The target is a bacterial protein annotated as part of a plasmid stabilization system. Its binding site is largely helical, with an N-terminal strand alongside, and presents both hydrophobic and acidic side chains.

Target sequence: MRIIWSPLAVESVTEIAEYISQDKPSAAEKWVDTIFSKVEQLKSSPALGRIVPEISNDKFRELIYGNYRVIYRIEQSQISILTIRHGKQILPVEEIME

The binder is a nanobody (VHH), which starts as: QGQLVESGGGLVQPGGSLRLSCADAGSGSISPFMGWYRQAPGKERELVARITLKGITDYADFVKGRFTISRDNAKSTLYLQMNSLKPEDTAMYYCAKRAIGIETGGKRYWGQGTRVTVSA

Backbone model:
Amino acid sequence: MRIIWSPLAVESVTEIAEYISQDKPSAAEKWVDTIFSKVEQLKSSPALGRIVPEISNDKFRELIYGNYRVIYRIEQSQISILTIRHGKQILPVEEIME
Amino acid sequence: QGQLVESGGGLVQPGGSLRLSCADAGSGSISPFMGWYRQAPGKERELVARITLKGITDYADFVKGRFTISRDNAKSTLYLQMNSLKPEDTAMYYCAKRAIGIETGGKRYWGQGTRVTVSA
């Protein structure tokens, strides 16, 4: 299955990387590398992530890395990366499910 | 897909200076990091410097203030100013980025490199 990154998810990676870079740029680059490595695994294992507890729908899943949640949706021919959130942030369920 | 083209390498004497440039012809993707790497014959490729989109920089310990990385986002160009060059800086210098876009999925791209030779 192919991976499609939403515009919001692309912006999220960039913003989080800049935030981590204010402390340590090498940690930020490692974080980015790890995020993409984990997302790449979804090509062969779409159901690898757990069901998003805020969303009662088994097509919406998340990968966890540290305090960050990678929210994705399993679709017929692709996987859509919807957003990346810190675990303390409230998830905007209505916007994600659109 | 990004396409990176390095330039500015050459032969210089010890203590000399060079300015490397890296043009990013694939300007349709966002890269949170761009960087310069080098590889001397028989050695592994190693990081020289990296810079974020907003200009936060990080340097390898061996740089010791001699090199300065910068980027011009309007021109989609990355630079490496190299001063006080030493023979051990002799290497192939590569520009790199991780392209992030809707369909590029975070692929890492490398330039073909530009050669820097520091010798008398």

All structures and outcomes here are computed predictions, not measurements. Numbering is sequential along each chain and follows no antibody scheme. Mutations are always in the binder, and each variant is made from, and compared with, the best design so far, called the reference.

## Variant 1

The verdict on p.Ile102Val + p.Gly105Asp + p.Arg108Ser is an equivalent predicted binder, and the reference stays. Binder residue 102 loses its backbone hydrogen bond to target Trp5, Ser108 lacks the arginine's salt bridges to target Glu29 and Asp33, and Asp105 only grazes target Glu40. The contacts do not explain why these losses are tolerated.

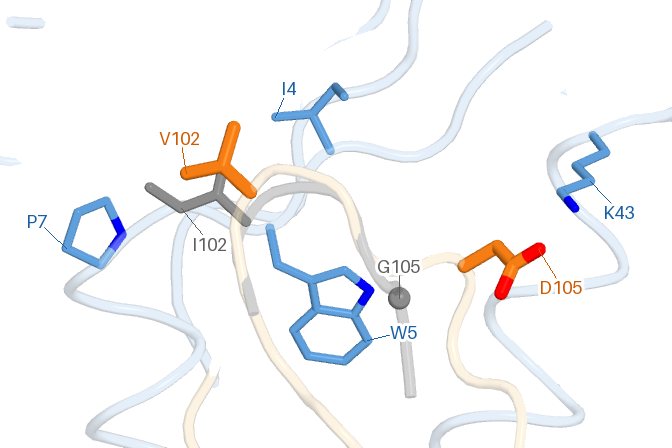
Close-up of p.Ile102Val + p.Gly105Asp, with old side chains gray, new ones orange, and target Ile4, Trp5, Pro7 and Lys43 blue. Each close-up shows one of several predicted models, with close polar atoms joined by dashes; the text follows the consensus of the predictions, so the two can differ.

## Variant 2

For p.Arg50His + p.Arg98Leu + p.Gly106Trp, the computed call is far worse. In the reference, binder Arg50 and Arg98 form salt bridges with target Glu29 and Asp33, respectively. Removing both charges opposite an acidic helix may be costly, but the variant cannot be placed reliably, so its contacts are unknown.

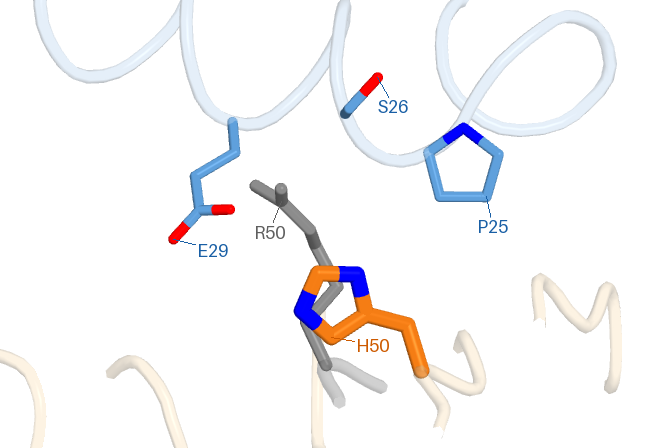
Mutation p.Arg50His with target Pro25, Ser26 and Glu29.

## Variant 3

With p.Ile56Gln + p.Gly105Val, the binder's predicted hold loosens. Binder Ile56 originally rests against target Ser21 and Gln22, while Gly105 skims target Trp5 and Phe36. One mutation adds polarity and the other bulk; without a dependable model of the complex, neither can be singled out.

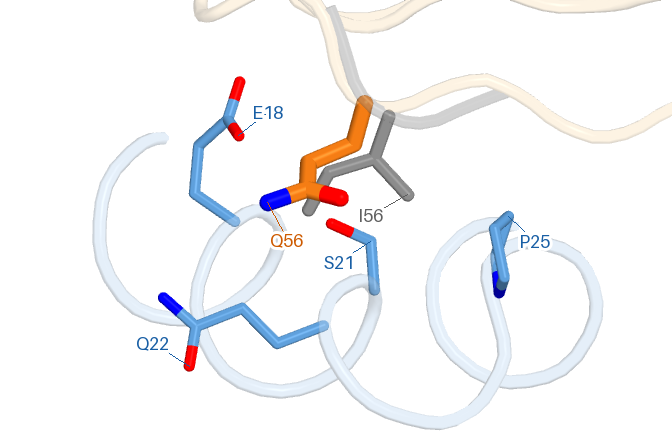
Mutation p.Ile56Gln with target Glu18, Ser21, Gln22 and Pro25.

## Variant 4

Relative to the reference, p.Pro32Ile is expected to bind far better, and it is carried forward. In CDR1, proline lightly touches target Thr14, Ala17 and Val32; isoleucine touches target Val13, Thr14, Ala17 and Phe36, also lightly. Elsewhere, binder Arg98 shifts its packing from target Asp33 to Val32, and binder Arg108 loses its bridge to Asp33. Such modest changes hardly explain the large gain, though isoleucine may suit this hydrophobic patch or free the loop from proline's constraint.

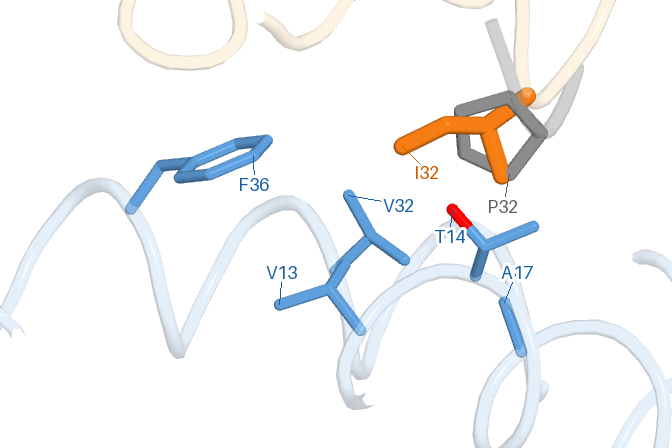
Mutation p.Pro32Ile with target Val13, Thr14, Ala17, Val32 and Phe36.

## Variant 5

The verdict on p.Phe33Tyr + p.Lys54Asn + p.Ile56Arg is severely impaired predicted binding. In the reference, binder Phe33 lies against target Ala28, Glu29 and Val32, Lys54 against target Glu18, and Ile56 against target Ser21 and Gln22. Polar groups at the two hydrophobic positions may disrupt packing, but no trustworthy arrangement emerges to confirm this.

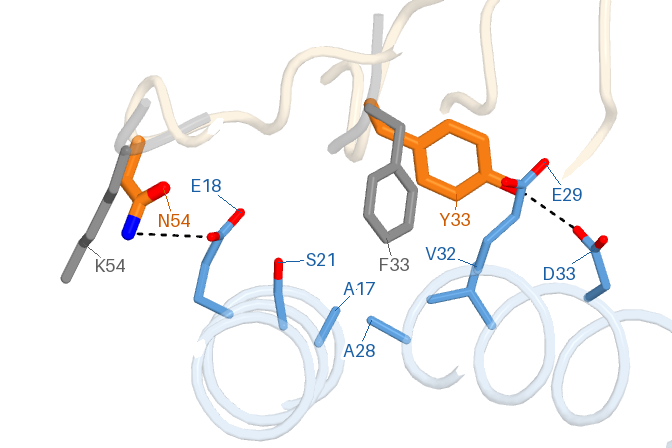
Mutations p.Phe33Tyr + p.Lys54Asn with target Glu18, Ala28, Glu29 and Val32.

## Variant 6

For p.Ile30Leu, the computed call is worse. Both isomers make only glancing contact with target Val10 and Thr14, but binder Arg98 loses its packing against target Phe36. The position of a side-chain branch may thus matter beyond its immediate neighbours.

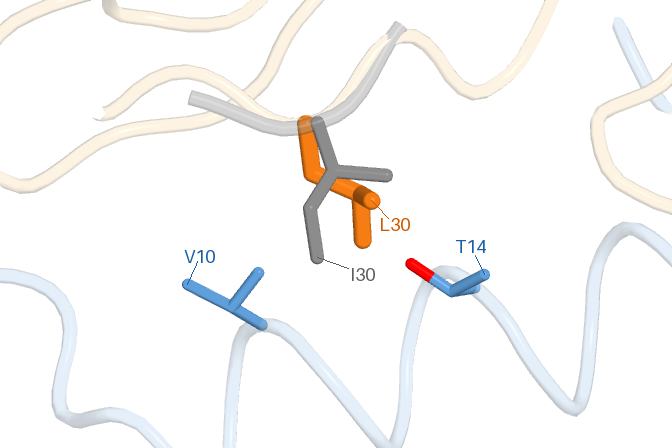
Mutation p.Ile30Leu with target Val10 and Thr14.

## Variant 7

With p.Lys54His + p.Ile56His, the modelled hold weakens. Binder His54 keeps the packing and backbone hydrogen bond to target Glu18 and adds another hydrogen bond, while His56 still meets target Ser21 and Gln22. Binder Ile32 and Arg50 even gain packing, so the contacts leave the decline unexplained.

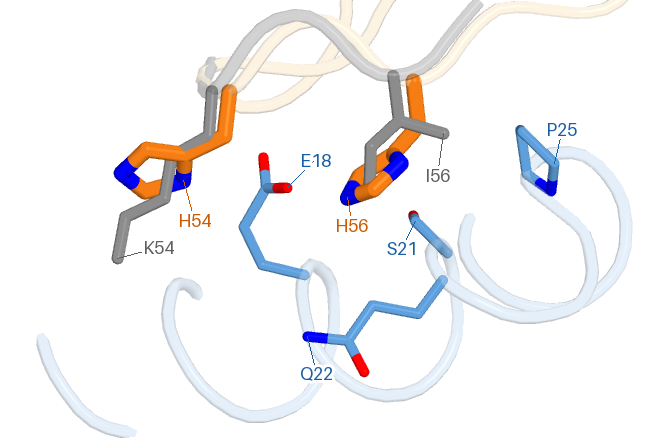
Mutations p.Lys54His + p.Ile56His with target Glu18, Ser21, Gln22 and Pro25.

## Variant 8

Against the reference, p.Phe33Trp + p.Ile102Thr + p.Gly105Gln is expected to bind far worse. Binder Trp33 meets the same residues as phenylalanine. Along the target strand, binder Thr102 loses the backbone bond to Trp5, while Gln105 gains a hydrogen bond to the backbone of target Ile3. Disturbed strand pairing or the larger ring could be responsible.

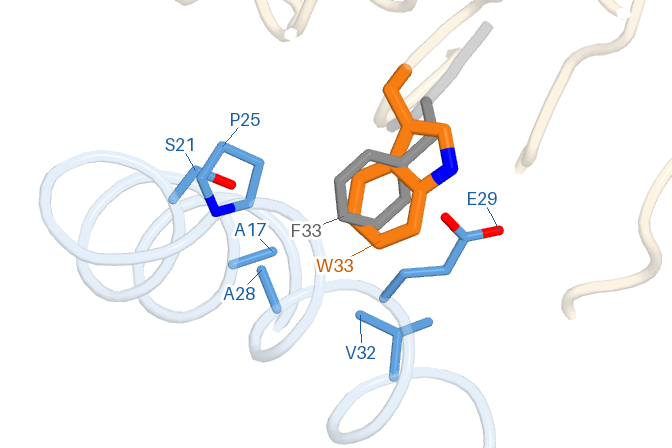
Mutation p.Phe33Trp with target Ala28, Glu29 and Val32.

## Variant 9

The verdict on p.Arg98Leu + p.Gly106Phe is an improved predicted binder, which becomes the reference. Binder Leu98 keeps contact with target Val32 but gives up Phe36 and the Asp33 salt bridge. Where glycine hardly reached the target, binder Phe106 packs against target Trp5, Val13, Val32 and Phe36. Hydrophobic burial plausibly repays the lost charge pair, although the mutations are not tested separately. Leu98 also occurs in variant 2, so its company evidently matters.

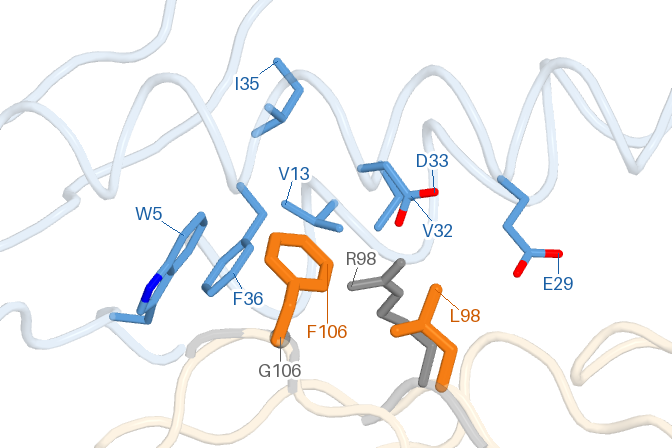
Mutations p.Arg98Leu + p.Gly106Phe with target Trp5, Val13, Val32, Asp33 and Phe36.

## Variant 10

For p.Phe33Thr + p.Arg108Ser, the computed call is far worse. The mutations remove a ring lying on target Ala28 and Glu29 and a salt bridge to Glu29, and the resulting geometry is uncertain. Since Ser108 is tolerated in variant 1, loss of the ring is the likelier cause.

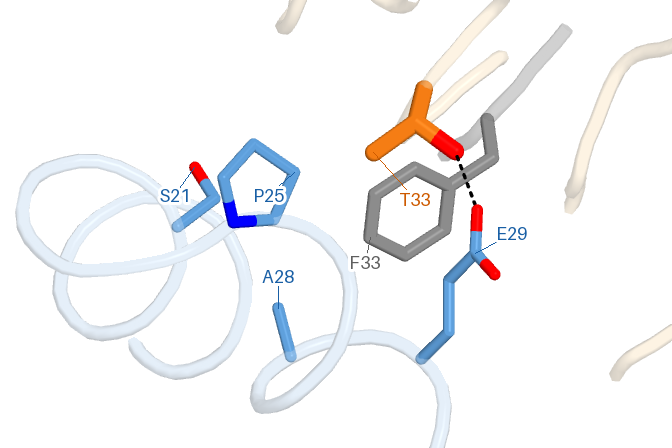
Mutation p.Phe33Thr with target Ser21, Pro25, Ala28 and Glu29.

## Variant 11

With p.Arg50Tyr, the predicted hold loosens greatly. Arginine contacts target Ser26 and pairs with Glu29; tyrosine instead lies on target Pro25 and hydrogen-bonds to its backbone. This isolated mutation suggests that neutral contacts are a poor substitute for the salt bridge.

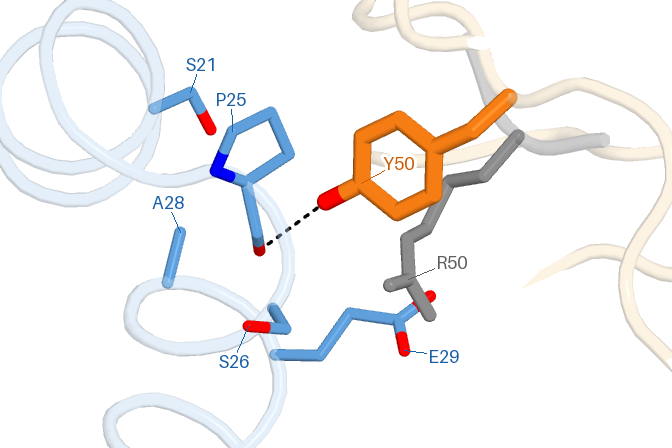
Mutation p.Arg50Tyr with target Pro25, Ser26 and Glu29.

## Variant 12

Relative to the reference, p.Thr52Ile + p.Asp58Ile + p.Ile102Val is expected to bind far worse. Both new isoleucines pack against target Pro25, but target Glu18 loses hydrogen bonds from binder Thr52 and the Leu53 backbone. Binder Val102 preserves its contacts with target Trp5 and Pro7, so the damage probably lies in CDR2, where the glutamate is deprived of partners.

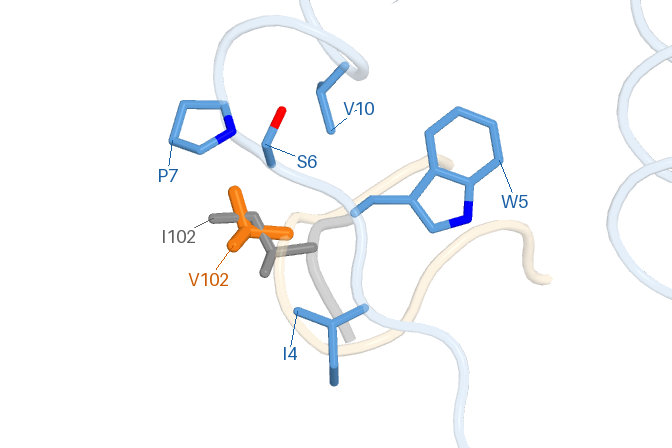
Mutation p.Ile102Val with target Ile4, Trp5 and Pro7.

## Variant 13

The verdict on p.Thr52Ser is equivalent predicted binding, and threonine stays. Serine preserves the hydrogen bond to target Glu18, suggesting that the hydroxyl matters more here than threonine's methyl group.

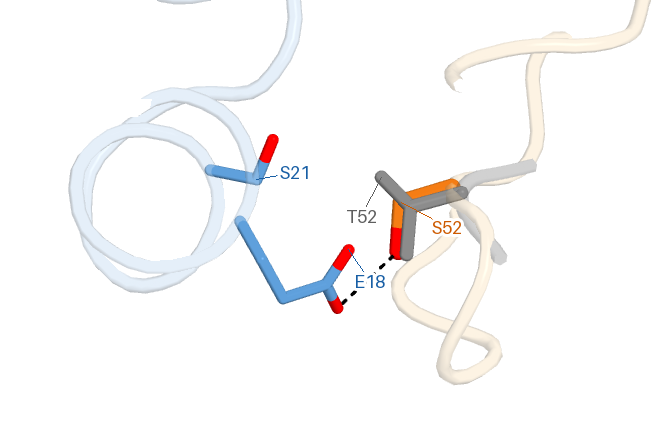
Mutation p.Thr52Ser with target Glu18 and Ser21.

## Variant 14

For p.Lys54Arg, the computed call is no appreciable difference, and the reference stands. Either residue rests on target Glu18 and hydrogen-bonds to it through the backbone, which exchanging one long cation for another leaves intact.

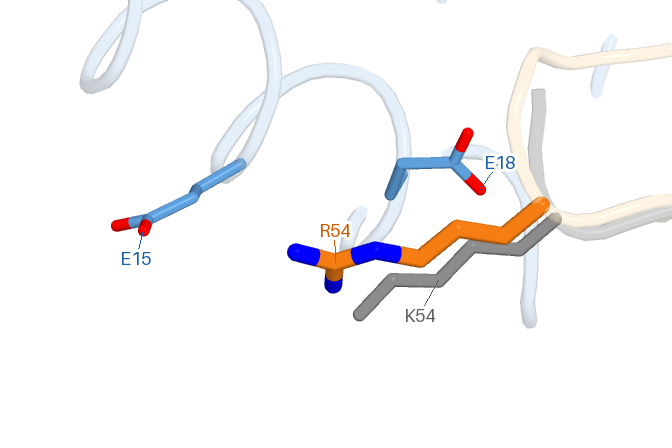
Mutation p.Lys54Arg with target Glu15 and Glu18.

## Variant 15

With p.Lys54Arg + p.Glu103Tyr + p.Phe106Gly, the predicted hold tightens, and all three mutations enter the reference. Restoring binder Gly106 sacrifices the ring's hydrophobic packing, while Tyr103 lies on target Ile4 as glutamate did. Binder framework residue Tyr37 gains a hydrogen bond to target Glu29, and binder Ile32 and Arg50 gain packing against target Val32 and Pro25, respectively. Tyrosine may suit the nonpolar Ile4 better than a carboxylate does. Arg54 is neutral alone, but the other two effects cannot be separated.

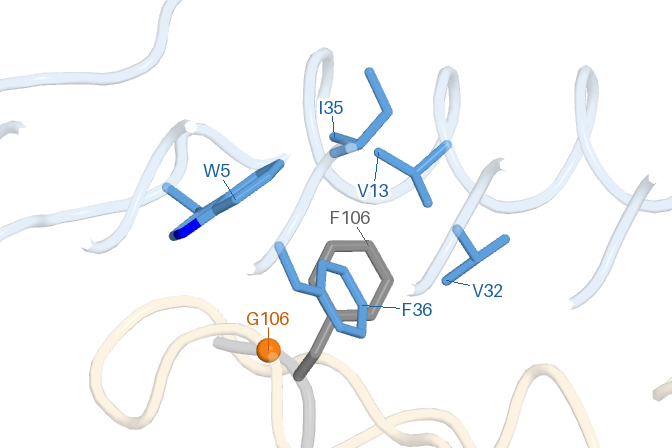
Mutation p.Phe106Gly with target Trp5, Val13, Val32 and Phe36.

## Variant 16

Against the reference, p.Ile56Gly + p.Thr104Ser + p.Lys107Gly is expected to bind worse. Binder Gly56 abandons target Ser21 and Gln22, and binder Arg50 no longer packs against target Pro25. Binder positions 104 and 107 make little or no contact before or after, which points tentatively to the missing isoleucine.

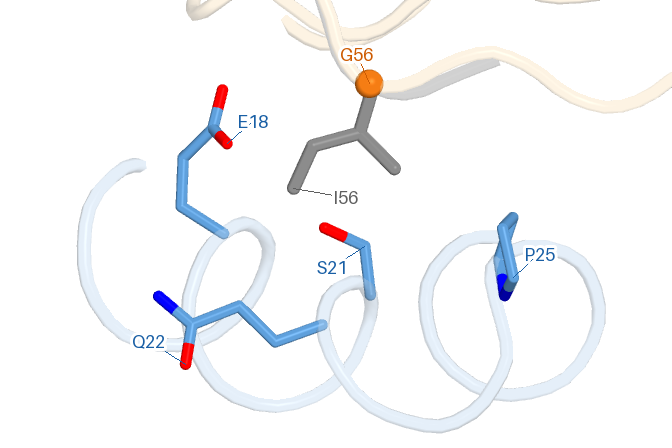
Mutation p.Ile56Gly with target Ser21, Gln22 and Pro25.

## Variant 17

The verdict on p.Ile56Val + p.Arg108Asn is impaired predicted binding. The shorter binder Val56 retains target Ser21 but loses Gln22. Binder Asn108 cannot keep the salt bridges to target Glu29 and Asp33, and the hydrogen bond from binder Tyr37 also disappears. Either mutation could contribute.

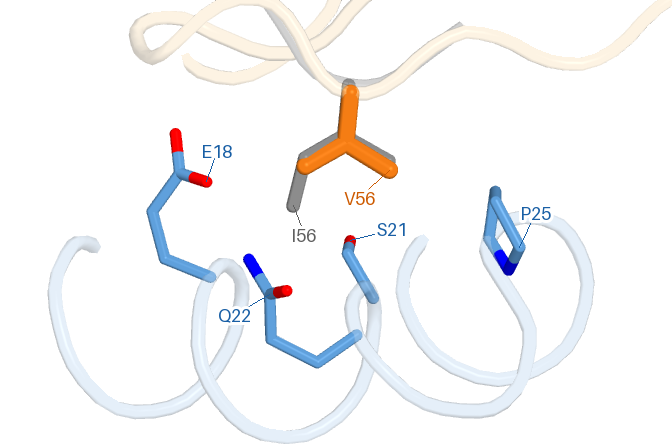
Mutation p.Ile56Val with target Ser21, Gln22 and Pro25.

## Variant 18

For p.Arg50Leu + p.Gly101Asp + p.Arg108Glu, the computed call is far worse. Binder Leu50 still packs against target Pro25 and Glu29, but both arginines' salt bridges vanish, as does the bond from binder Tyr37. Binder Asp101 only brushes target Trp5, and Glu108 finds no lasting partner. Trading positive for negative charge near an acidic surface is a plausible cause.

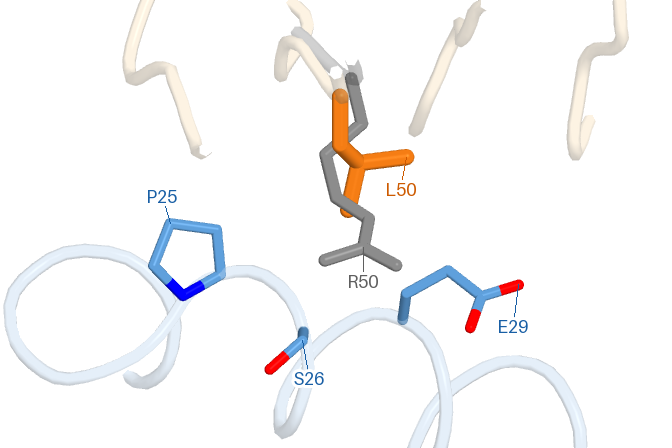
Mutation p.Arg50Leu with target Pro25, Ser26 and Glu29.

## Variant 19

With p.Arg54Gly, the predicted hold is essentially unchanged, and arginine stays. Glycine loses the packing against target Glu18 but keeps its backbone hydrogen bond, although neighbouring binder Leu53 loses its own. The side chain here appears dispensable.

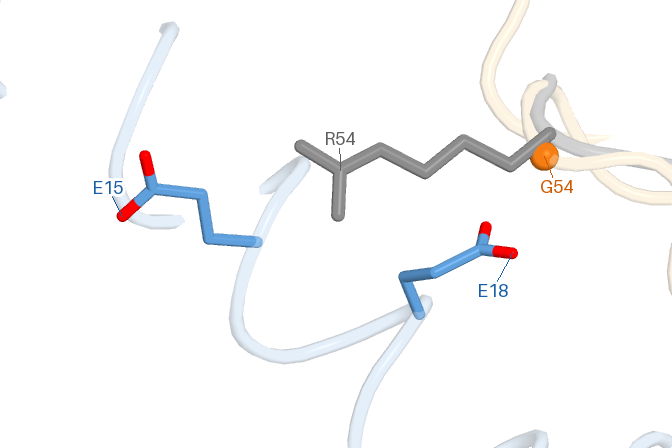
Mutation p.Arg54Gly with target Glu15 and Glu18.

## What the target favors

The best design is variant 15, with a confidently modelled interface and far better predicted binding than the start. It carries p.Pro32Ile + p.Lys54Arg + p.Arg98Leu + p.Glu103Tyr.

Final sequence: QGQLVESGGGLVQPGGSLRLSCADAGSGSISIFMGWYRQAPGKERELVARITLRGITDYADFVKGRFTISRDNAKSTLYLQMNSLKPEDTAMYYCAKLAIGIYTGGKRYWGQGTRVTVSA

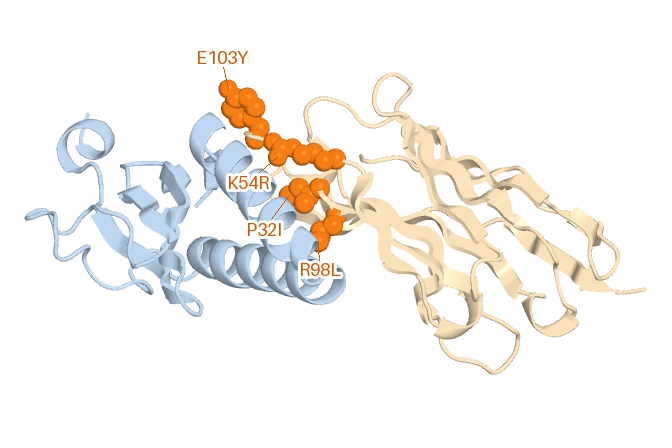
The whole final complex, with the target pale blue, the binder pale orange and side chains that differ from the start as orange spheres.

Over the hydrophobic patch of target Val10, Val13, Val32 and Phe36, the predictions favor aliphatic binder residues: Ile32, Leu98 and Ile100, of which only Ile32 has an isolated benefit. They also favor keeping binder Ile30, Phe33 against target Ala28 and Glu29, and Ile56 against target Ser21 and Gln22, though the last two are changed only in combinations. At the strand, the favored design pairs the binder's Ile102 backbone with target Trp5 and lays Tyr103 on target Ile4.

The acidic residues have different predicted needs. Target Glu29 favors a positive partner in binder Arg50, with less certain support from Arg108. Target Glu18 favors hydrogen bonds from a small hydroxyl side chain at binder position 52 and from the adjacent backbone. The changes to avoid are those that neutralize binder position 50, remove that hydroxyl, replace Phe33 or Ile56, or bring negative charge toward the acidic helix.